# Fitting an antibody to a helix and loop on a bacterial ABM domain

How does an antibody hold a surface with few polar side chains to grab? This site, on a bacterial ABM domain-containing protein, pairs a largely aliphatic helix face with a loop of alanine, glycine and proline, and keeps its charges at the edges. All structures and binding outcomes here were computed, not measured.

Target: MFARVITVHAQPGKIDEAATVYRDSIIPAAKNQKGFKDAMLLTDPVTGKGISVTLWETEADQKASEASGYVSQQLAKIVPLLAGPPVRESFVVSAKG

Starting antibody Fv: VH: QVQLTESGPGLVAPSQSLSITCTVSGFDFTGSIFHWVRQPPGKGLEWLVVIWANGSTYYNSALKSRLSISKDNSKSQVFLKMNSLQTDDTAMYYCARRYYMDYWGQGTTLTVSS VL: DIELTQSPATLSVTPGDSVSLSCRASQSEGSFYHWYQQKSHESPRLLIKYTSTLESGIPSRFSGSGSGTDFTLSINSVETEDFGMYFCQQADFSSSTFGGGTKLEIK

Structure prediction before any mutation:
């Protein structure tokens, strides 16, 4: 199992709007991707920091979602709300409860 | 009315520095992303640099050692500085807003000539 | 760094023709593609963002498509005001590259 972690920083007062977009548009689109397992968005409403964690069955499924342009399409939905560029990182899920 | 207006020295000698200003009005400056793009006479577009709302900056790797971008939120101005000018830095210099550059200024011409 | 190849370099057409302009990237993973028009003595104008989203105020005869490394700007029934330069852009959040451009000119 593999994870894509995307860290964002929303403009002042925009983190709740970003969370709404994640819930109503990004998660539904993610459920249609091959190998998608789960998603969560963590937010700090004081700083406007957000962390998206998406889980994927295989590394190949995760990489295919990037190569297809799916990730770019989802990020395009929130770019107007951001103060700085998203940072994307990939991980192996070594333990999960 | 969204407006971006570039202003600069026009003519500069080789080895000197360029300083140009983009003055902005008609939209939220502080929350916006700005780019500088240049176009040599009769040639294509060359992206130079972006500054994000939080002040994060990213440069064209070929020119990074000679470029700097900054902004002044209180004046709604974006600044480009380029050091060690050469004749092939002669171009029209544009500022543009947003990630996908939906508005561009009219540009300002820089000529580098002795 | 990413290279963008636009083809053809020049298209000579008659008003009313339909045309397609190609943009090919050396790599495309994690990138966005946008299209700009530049008429003689004017600043560039955004036509298409995110491969296929038409910018507000741009005529519906313009459309964009593509995936992977191959992207296309299509103009259905070219009008006289469409002649000029067309540039594709590949961008991520920390860098950007323009293609060399395609000149659309009257035959």
């Amino acid at each position: 199992m593999f994870a894509r972690v995307i860290t964002v920083h929303a403009q002042p007062g925009k983190i709740d709007e970003a969370a709404t977009v994640y819930r109503d548009s990004i998660i539904p689109a993610a459920k249609n991707q091959k190998g998608f397992k789960d998603a969560m968005l963590l937010t700090d409403p004081v700083t406007g920091k957000g962390i998206s964690v998406t889980l994927w069955e295989t590394e190949a499924d995760q990489k295919a979602s990037e190569a297809s342009g799916y990730v770019s399409q989802q990020l395009a939905k929130i770019v107007p709300l951001l103060a700085g560029p998203p940072v994307r990182e990939s991980f192996v899920v070594s333990a999960k409860g | 009315q969204v407006q971006l207006t570039e202003s600069g020295p026009g003519l500069v000698a080789p080895s000197q520095s360029l300083s140009i200003t983009c003055t902005v009005s008609g939209f939220d400056f502080t929350g916006s992303i700005f780019h500088w793009v240049r176009q040599p006479p009769g040639k294509g577009l060359e992206w130079l640099v972006v500054i994000w709302a939080n002040g994060s900056t990213y440069y064209n790797s070929a020119l990074k050692s000679r470029l700097s971008i900054s902004k002044d939120n209180s004046k709604s101005q974006v600044f480009l500085k380029m050091n060690s000018l050469q004749t092939d830095d002669t171009a029209m210099y544009y500022c543009a807003r947003r990630y996908y550059m939906d508005y561009w200024g009219q540009g300002t011409t820089l000529t580098v000539s002795s | 760094d990413i290279e963008l190849t636009q083809s053809p370099a020049t298209l000579s057409v008659t008003p009313g023709d339909s045309v397609s302009l190609s943009c090919r990237a050396s790599q495309s993973e994690g990138s966005f593609y946008h299209w700009y028009q530049q008429k003689s003595h004017e600043s560039p104008r955004l036509l298409i963002k995110y491969t296929s989203t038409l910018e507000s105020g741009i005529p519906s005869r313009f459309s964009g498509s593509g995936s992977g490394t191959d992207f296309t700007l299509s103009i259905n029934s070219v009008e006289t005001e469409d002649f000029g330069m067309y540039f594709c852009q590949q961008a991520d959040f920390s860098s950007s590259t323009f293609g060399g451009g395609t000149k659309l000119e009257i035959k």

Numbering is sequential along each chain. Binder residues are marked heavy or light, and all others belong to the target.

At the start, heavy CDR-H2 lay along the target loop, hydrogen bonding to the Ala83 backbone and touching Gly84 and Pro85. Heavy Tyr99, light Phe32 and light Tyr50 met the helix, while light Phe93 spanned helix and loop. A script chose the replacements, building each variant on the best design until then, called the template.

## Heavy Ala53Ser, light Gly30Asp and light Ser31Gly

These replacements were a probable wash, and the template stayed. Heavy Ser53 kept the backbone pairing with Ala83 and added a hydrogen bond. Light Asp30 formed a salt bridge with Arg88, while light Gly31 only grazed Ser72, as serine had. The new polar bonds may merely have repaid the cost of shedding water.

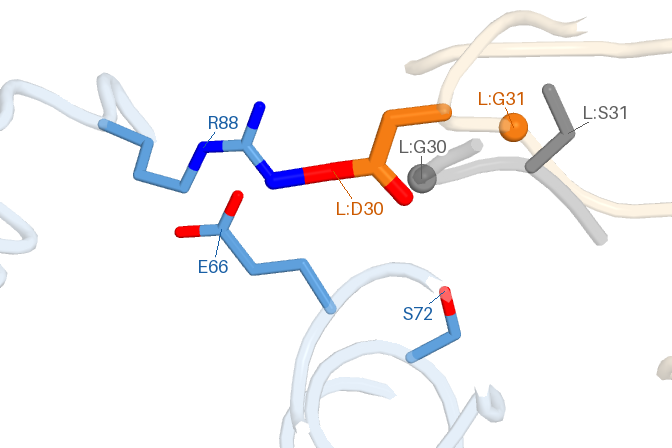
Light Gly30Asp and Ser31Gly near Glu66, Ser72 and Arg88, with old side chains gray, new ones orange and target residues blue. In every panel, a dashed line is a polar contact in that particular model; the text goes by what most predictions agree on, which may be fewer bonds.

## Heavy Ser32Ala, Trp52Leu and Tyr58His

This form of the binder was predicted to grip far less tightly and was dropped. It could not be placed reliably on the target, so its contacts are unknown. In the template, heavy Ser32 had no lasting contact, but heavy Trp52 covered Gly84 and Pro85, and heavy Tyr58 also met Pro85. Aromatic faces suit proline rings, so shrinking both was a plausible cause.

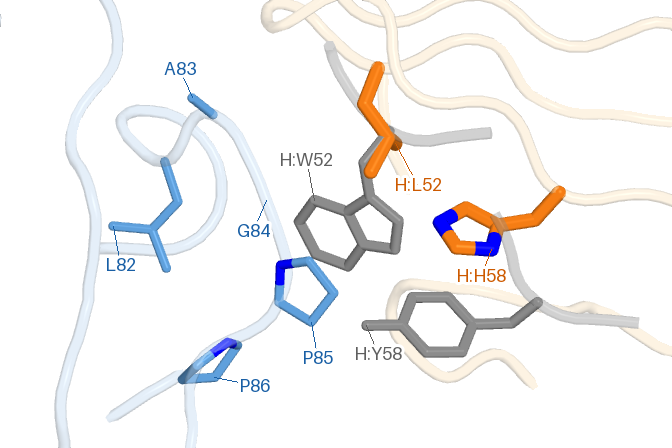
Heavy Trp52Leu and Tyr58His beside the target loop from Leu82 to Pro86.

## Heavy Trp52Gln, heavy Asn54Ala and light Phe32Trp

Under these replacements, the interface was expected to become far weaker, and the template stood. Again the binding geometry was uncertain. The variant removed the heavy Trp52 ring, shortened heavy Asn54 beside Ala83 and enlarged light Phe32 beside Ser72. Losing the tryptophan was common to both large setbacks, though it was never tested alone.

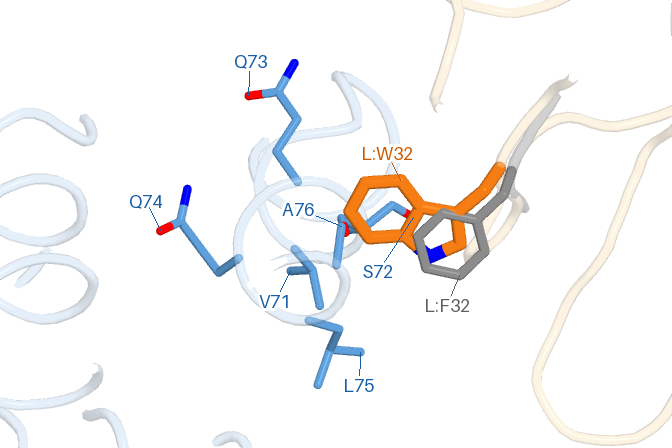
Light Phe32Trp, with the variant laid onto the earlier design's pose, beside target residues Val71 to Ala76.

## Heavy Gly31Arg and light Phe93Leu

This pair was a probable impairment and was set aside. Heavy Arg31 kept its backbone hydrogen bond to Gln11 and leaned against that residue, but brought positive charge near Lys14. In CDR-L3, light Phe93 had reached Leu75, Val79, Pro85 and Pro86, whereas leucine retained only Pro86. Either repulsion or lost nonpolar coverage could explain the result.

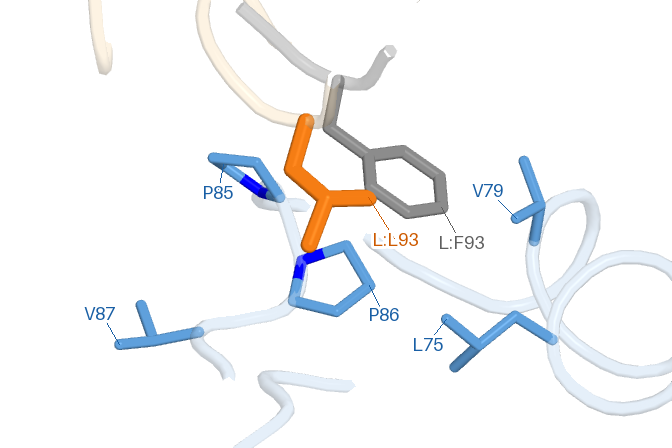
Light Phe93Leu among Leu75, Val79, Pro85 and Pro86.

## Heavy Ser56Thr and light Gly30Leu

This variant was predicted to grip more tightly and became the template. With its extra methyl, heavy Thr56 rested on Pro85, which serine had only brushed. In CDR-L1, light Leu30 settled against Val71 and Arg88, and light Phe32 gained contact with Leu75. Both replacements probably buried more nonpolar surface, since even arginine offers a hydrocarbon stem.

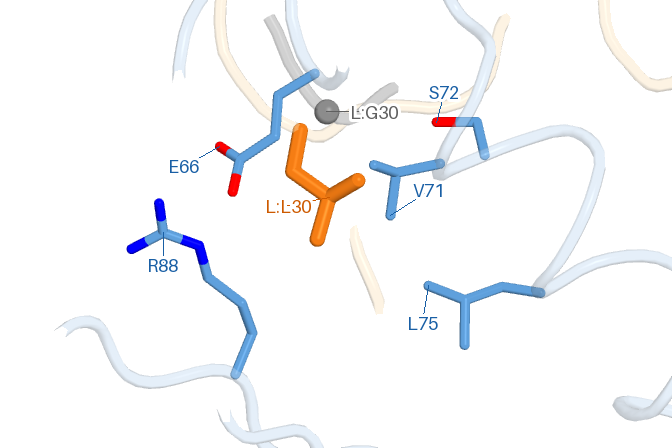
Light Gly30Leu near Val71, Ser72, Leu75 and Arg88.

## Heavy Gly31Asn and light Ser95Gly

With these two, the modelled interface became stronger, and both were carried forward. Heavy Asn31 preserved the backbone bond to Gln11 and added side-chain contact, without arginine's charge. Light position 95 had no consistent target contact before or after, so any effect was presumably indirect. Elsewhere, light Leu30 gained Ser72 and light Phe93 lost Pro85.

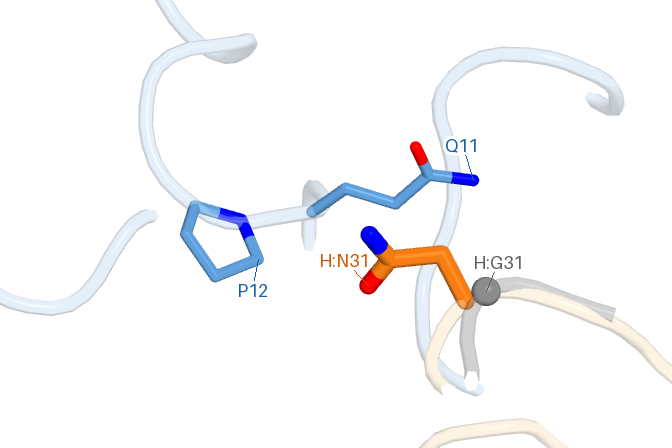
Heavy Gly31Asn beside Gln11 and Pro12.

## Heavy Asn54Met and light Ser28Leu

The predicted effect was a wash, leaving the template unchanged. Heavy Met54 held the backbone bond to Ala83 and extended to His9 and Gly84. Light Leu28 made firmer contact with Ala67, while light Leu30 lost touch with Leu75. The added contacts were perhaps too peripheral to matter.

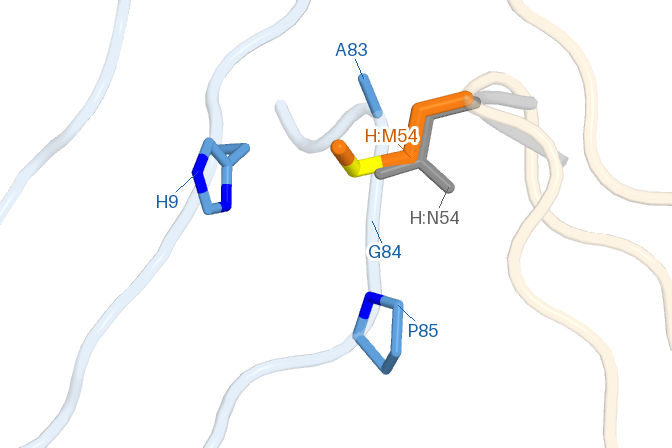
Heavy Asn54Met with His9, Ala83, Gly84 and Pro85.

## Heavy Ser32Ala, heavy Tyr99Phe and light Phe32Tyr

This form was computed to hold the target more tightly and became the template. Light Tyr32 stayed against Ser72 and Ala76, gave up Leu75 and gained a hydrogen bond to the Ser72 backbone, a natural job for its hydroxyl. In CDR-H3, heavy Phe99 met Val79 as tyrosine had, while heavy Ala32 stayed clear of the target.

The new bond was an attractive but unisolated explanation. It came with apparent costs: light Leu30 lost Ser72 and Leu75, and light Glu29 approached the similarly charged Glu66.

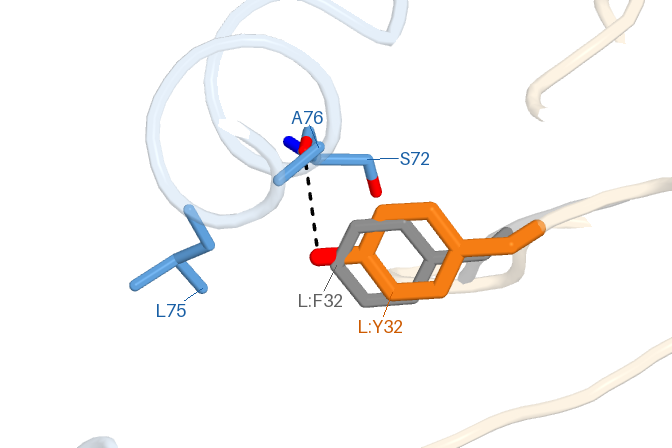
Light Phe32Tyr against Ser72, Leu75 and Ala76.

## Heavy Asn31Asp, light Leu30Phe and light Tyr50Gln

Together these were a probable impairment and were not kept. Heavy Asp31 maintained the Gln11 contacts, and light Phe30 added Ser72 and Leu75 to Val71 and Arg88. In CDR-L2, however, light Gln50 scarcely reached Ala76, which tyrosine had covered. That was the most visible loss, although the new charge on heavy Asp31 could also have contributed.

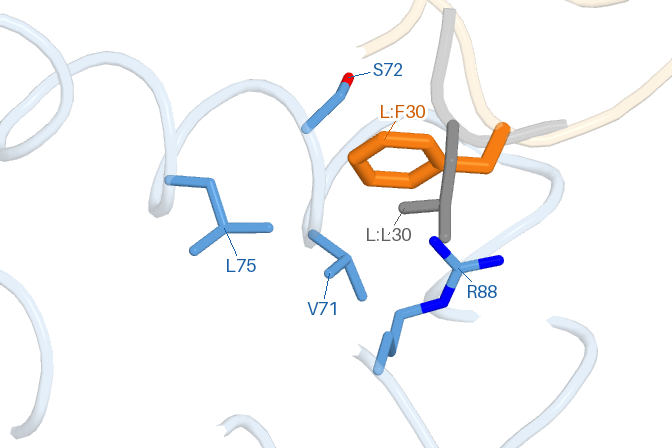
Light Leu30Phe with Val71, Ser72, Leu75 and Arg88.

## Heavy Tyr58Trp and light Phe93Thr

This variant was predicted to grip far less tightly and was discarded. Despite its size, heavy Trp58 only skimmed Pro85. Light Thr93 kept Pro86 but surrendered Leu75, Val79 and Pro85, and light Tyr32 lost its hydrogen bond to Ser72. Both the helix and the loop seemed to lose their hold on the binder.

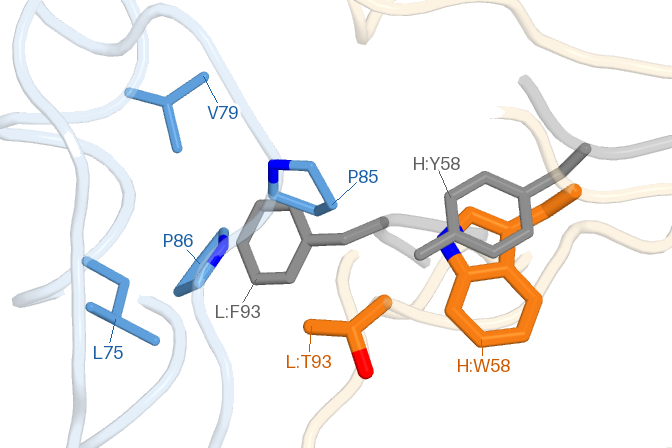
Light Phe93Thr and heavy Tyr58Trp around Leu75, Val79, Pro85 and Pro86.

## Light Leu30Ile, Tyr50Asp and Phe93Tyr

Under these replacements, the predicted interface weakened, so the template remained. Light Tyr93 preserved all of phenylalanine's contacts. Light Ile30, branched closer to the backbone than leucine, traded Val71 and Arg88 for Glu66, and light Asp50 nearly lost Ala76. Those changes were the likelier causes, though burying the hydroxyl of light Tyr93 might also have cost something.

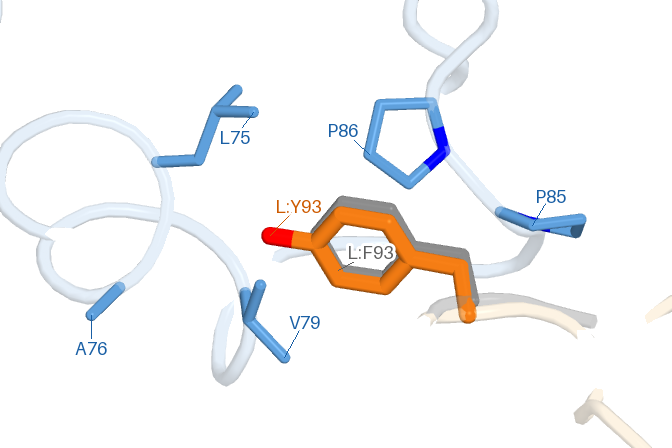
Light Phe93Tyr beside Leu75, Ala76, Val79, Pro85 and Pro86.

## Heavy Tyr58Trp and Phe99Tyr

This pair was a probable impairment and was rejected. Heavy Trp58 again made only glancing contact with Pro85, suggesting that the bulkier ring fitted poorly. Heavy Tyr99 touched Val79 just as phenylalanine had, so the contacts did not reveal whether restoring its hydroxyl mattered.

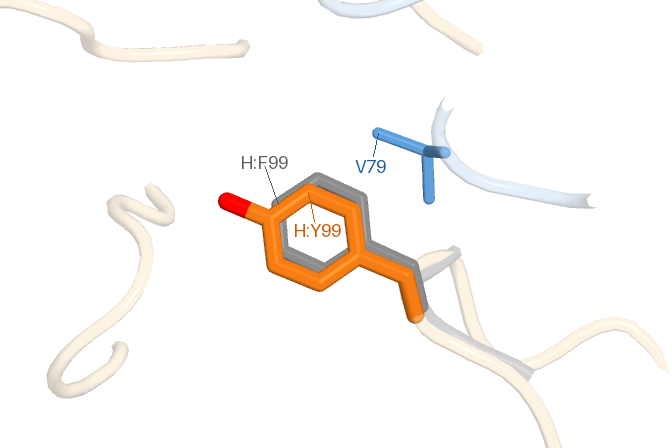
Heavy Phe99Tyr next to Val79.

## Light Leu30Gly and Tyr32Glu

This form was expected to bind less tightly and went no further. Light Gly30 left Val71 and Arg88 uncovered. Light Glu32 still hydrogen bonded to Ser72 but no longer reached Ala76, and heavy Phe99 lost Val79. A hydrogen bond apparently could not make up for the missing nonpolar contact.

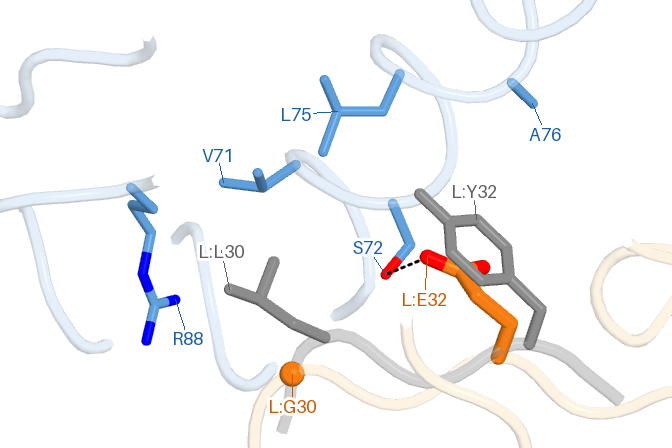
Light Tyr32Glu and Leu30Gly near Val71, Ser72, Leu75, Ala76 and Arg88.

## Light Ser31Gly and Phe93Leu

With this pair, the modelled interface became far weaker, and the template was retained. Light Leu93 again held only Pro86, while light Gly31 grazed Ser72 as serine had. Because light Ser31Gly had appeared earlier in a neutral variant, the missing ring was the stronger suspect.

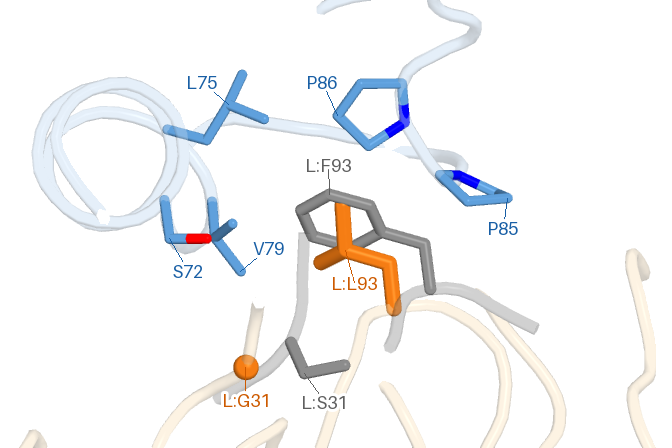
Light Phe93Leu and Ser31Gly with Ser72, Leu75, Val79, Pro85 and Pro86.

## Heavy Thr56Ser and light Leu30Phe

These replacements were a probable wash and were not adopted. Heavy Ser56 maintained contact with Pro85 this time, and light Phe30 again added Ser72 and Leu75. Unless opposing effects cancelled, both positions tolerated either residue, which would point the earlier setback involving light Phe30 toward its companion replacements.

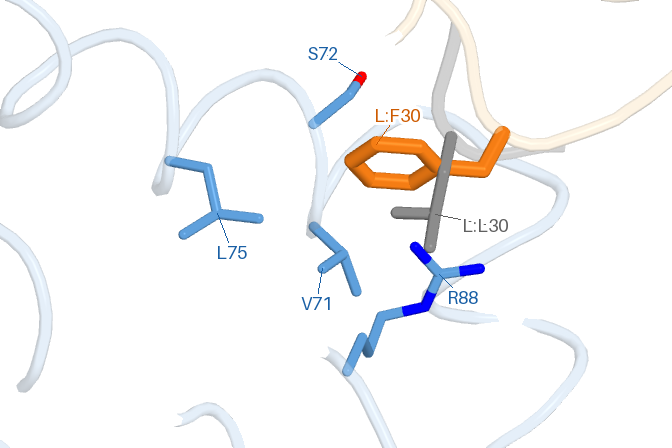
Light Leu30Phe beside Val71, Ser72, Leu75 and Arg88.

## The final design

The best design was the template formed by heavy Ser32Ala, heavy Tyr99Phe and light Phe32Tyr. It also carried heavy Gly31Asn and Ser56Thr, and light Gly30Leu and Ser95Gly. It was predicted to bind far better than the starting antibody, with a confidently modelled interface.

Final Fv: VH: QVQLTESGPGLVAPSQSLSITCTVSGFDFTNAIFHWVRQPPGKGLEWLVVIWANGTTYYNSALKSRLSISKDNSKSQVFLKMNSLQTDDTAMYYCARRFYMDYWGQGTTLTVSS VL: DIELTQSPATLSVTPGDSVSLSCRASQSELSYYHWYQQKSHESPRLLIKYTSTLESGIPSRFSGSGSGTDFTLSINSVETEDFGMYFCQQADFSGSTFGGGTKLEIK

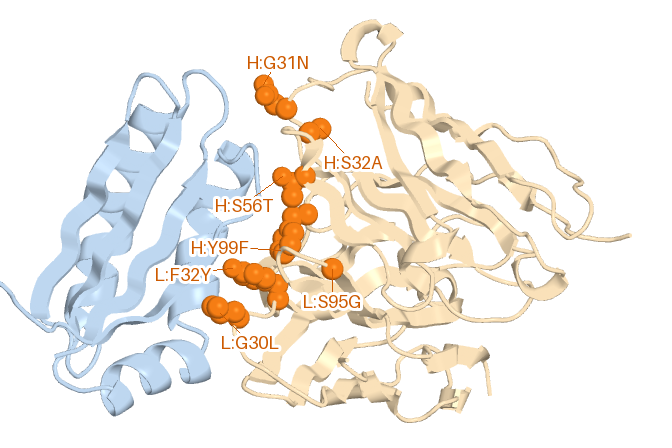
The final complex, with the target pale blue, the binder pale orange and side chains that differ from the start as orange spheres.

## What this target wants

The predictions favored well-fitted aromatic rings, though every replacement was tested in company. Light Phe93 bridged Leu75 and Val79 on the helix to Pro85 and Pro86 on the loop. Heavy Trp52 and Tyr58 covered that loop, while light Tyr50 met Ala76 and heavy Phe99 met Val79.

Around them, the models favored leucine or phenylalanine at light 30, against Val71 and Arg88, and threonine or serine at heavy 56. The preferred hydrogen bonds involved backbone: light Tyr32 to the Ser72 main chain, heavy 53 and 54 to that of Ala83, and the main chain of a neutral heavy Asn31 to Gln11.

The predictions argued against smaller side chains at light 93 or heavy 52, tryptophan at heavy 58, and polar substitutes for the rings at light 32 and 50. No variant that added a charge improved predicted binding, even with a salt bridge to Arg88.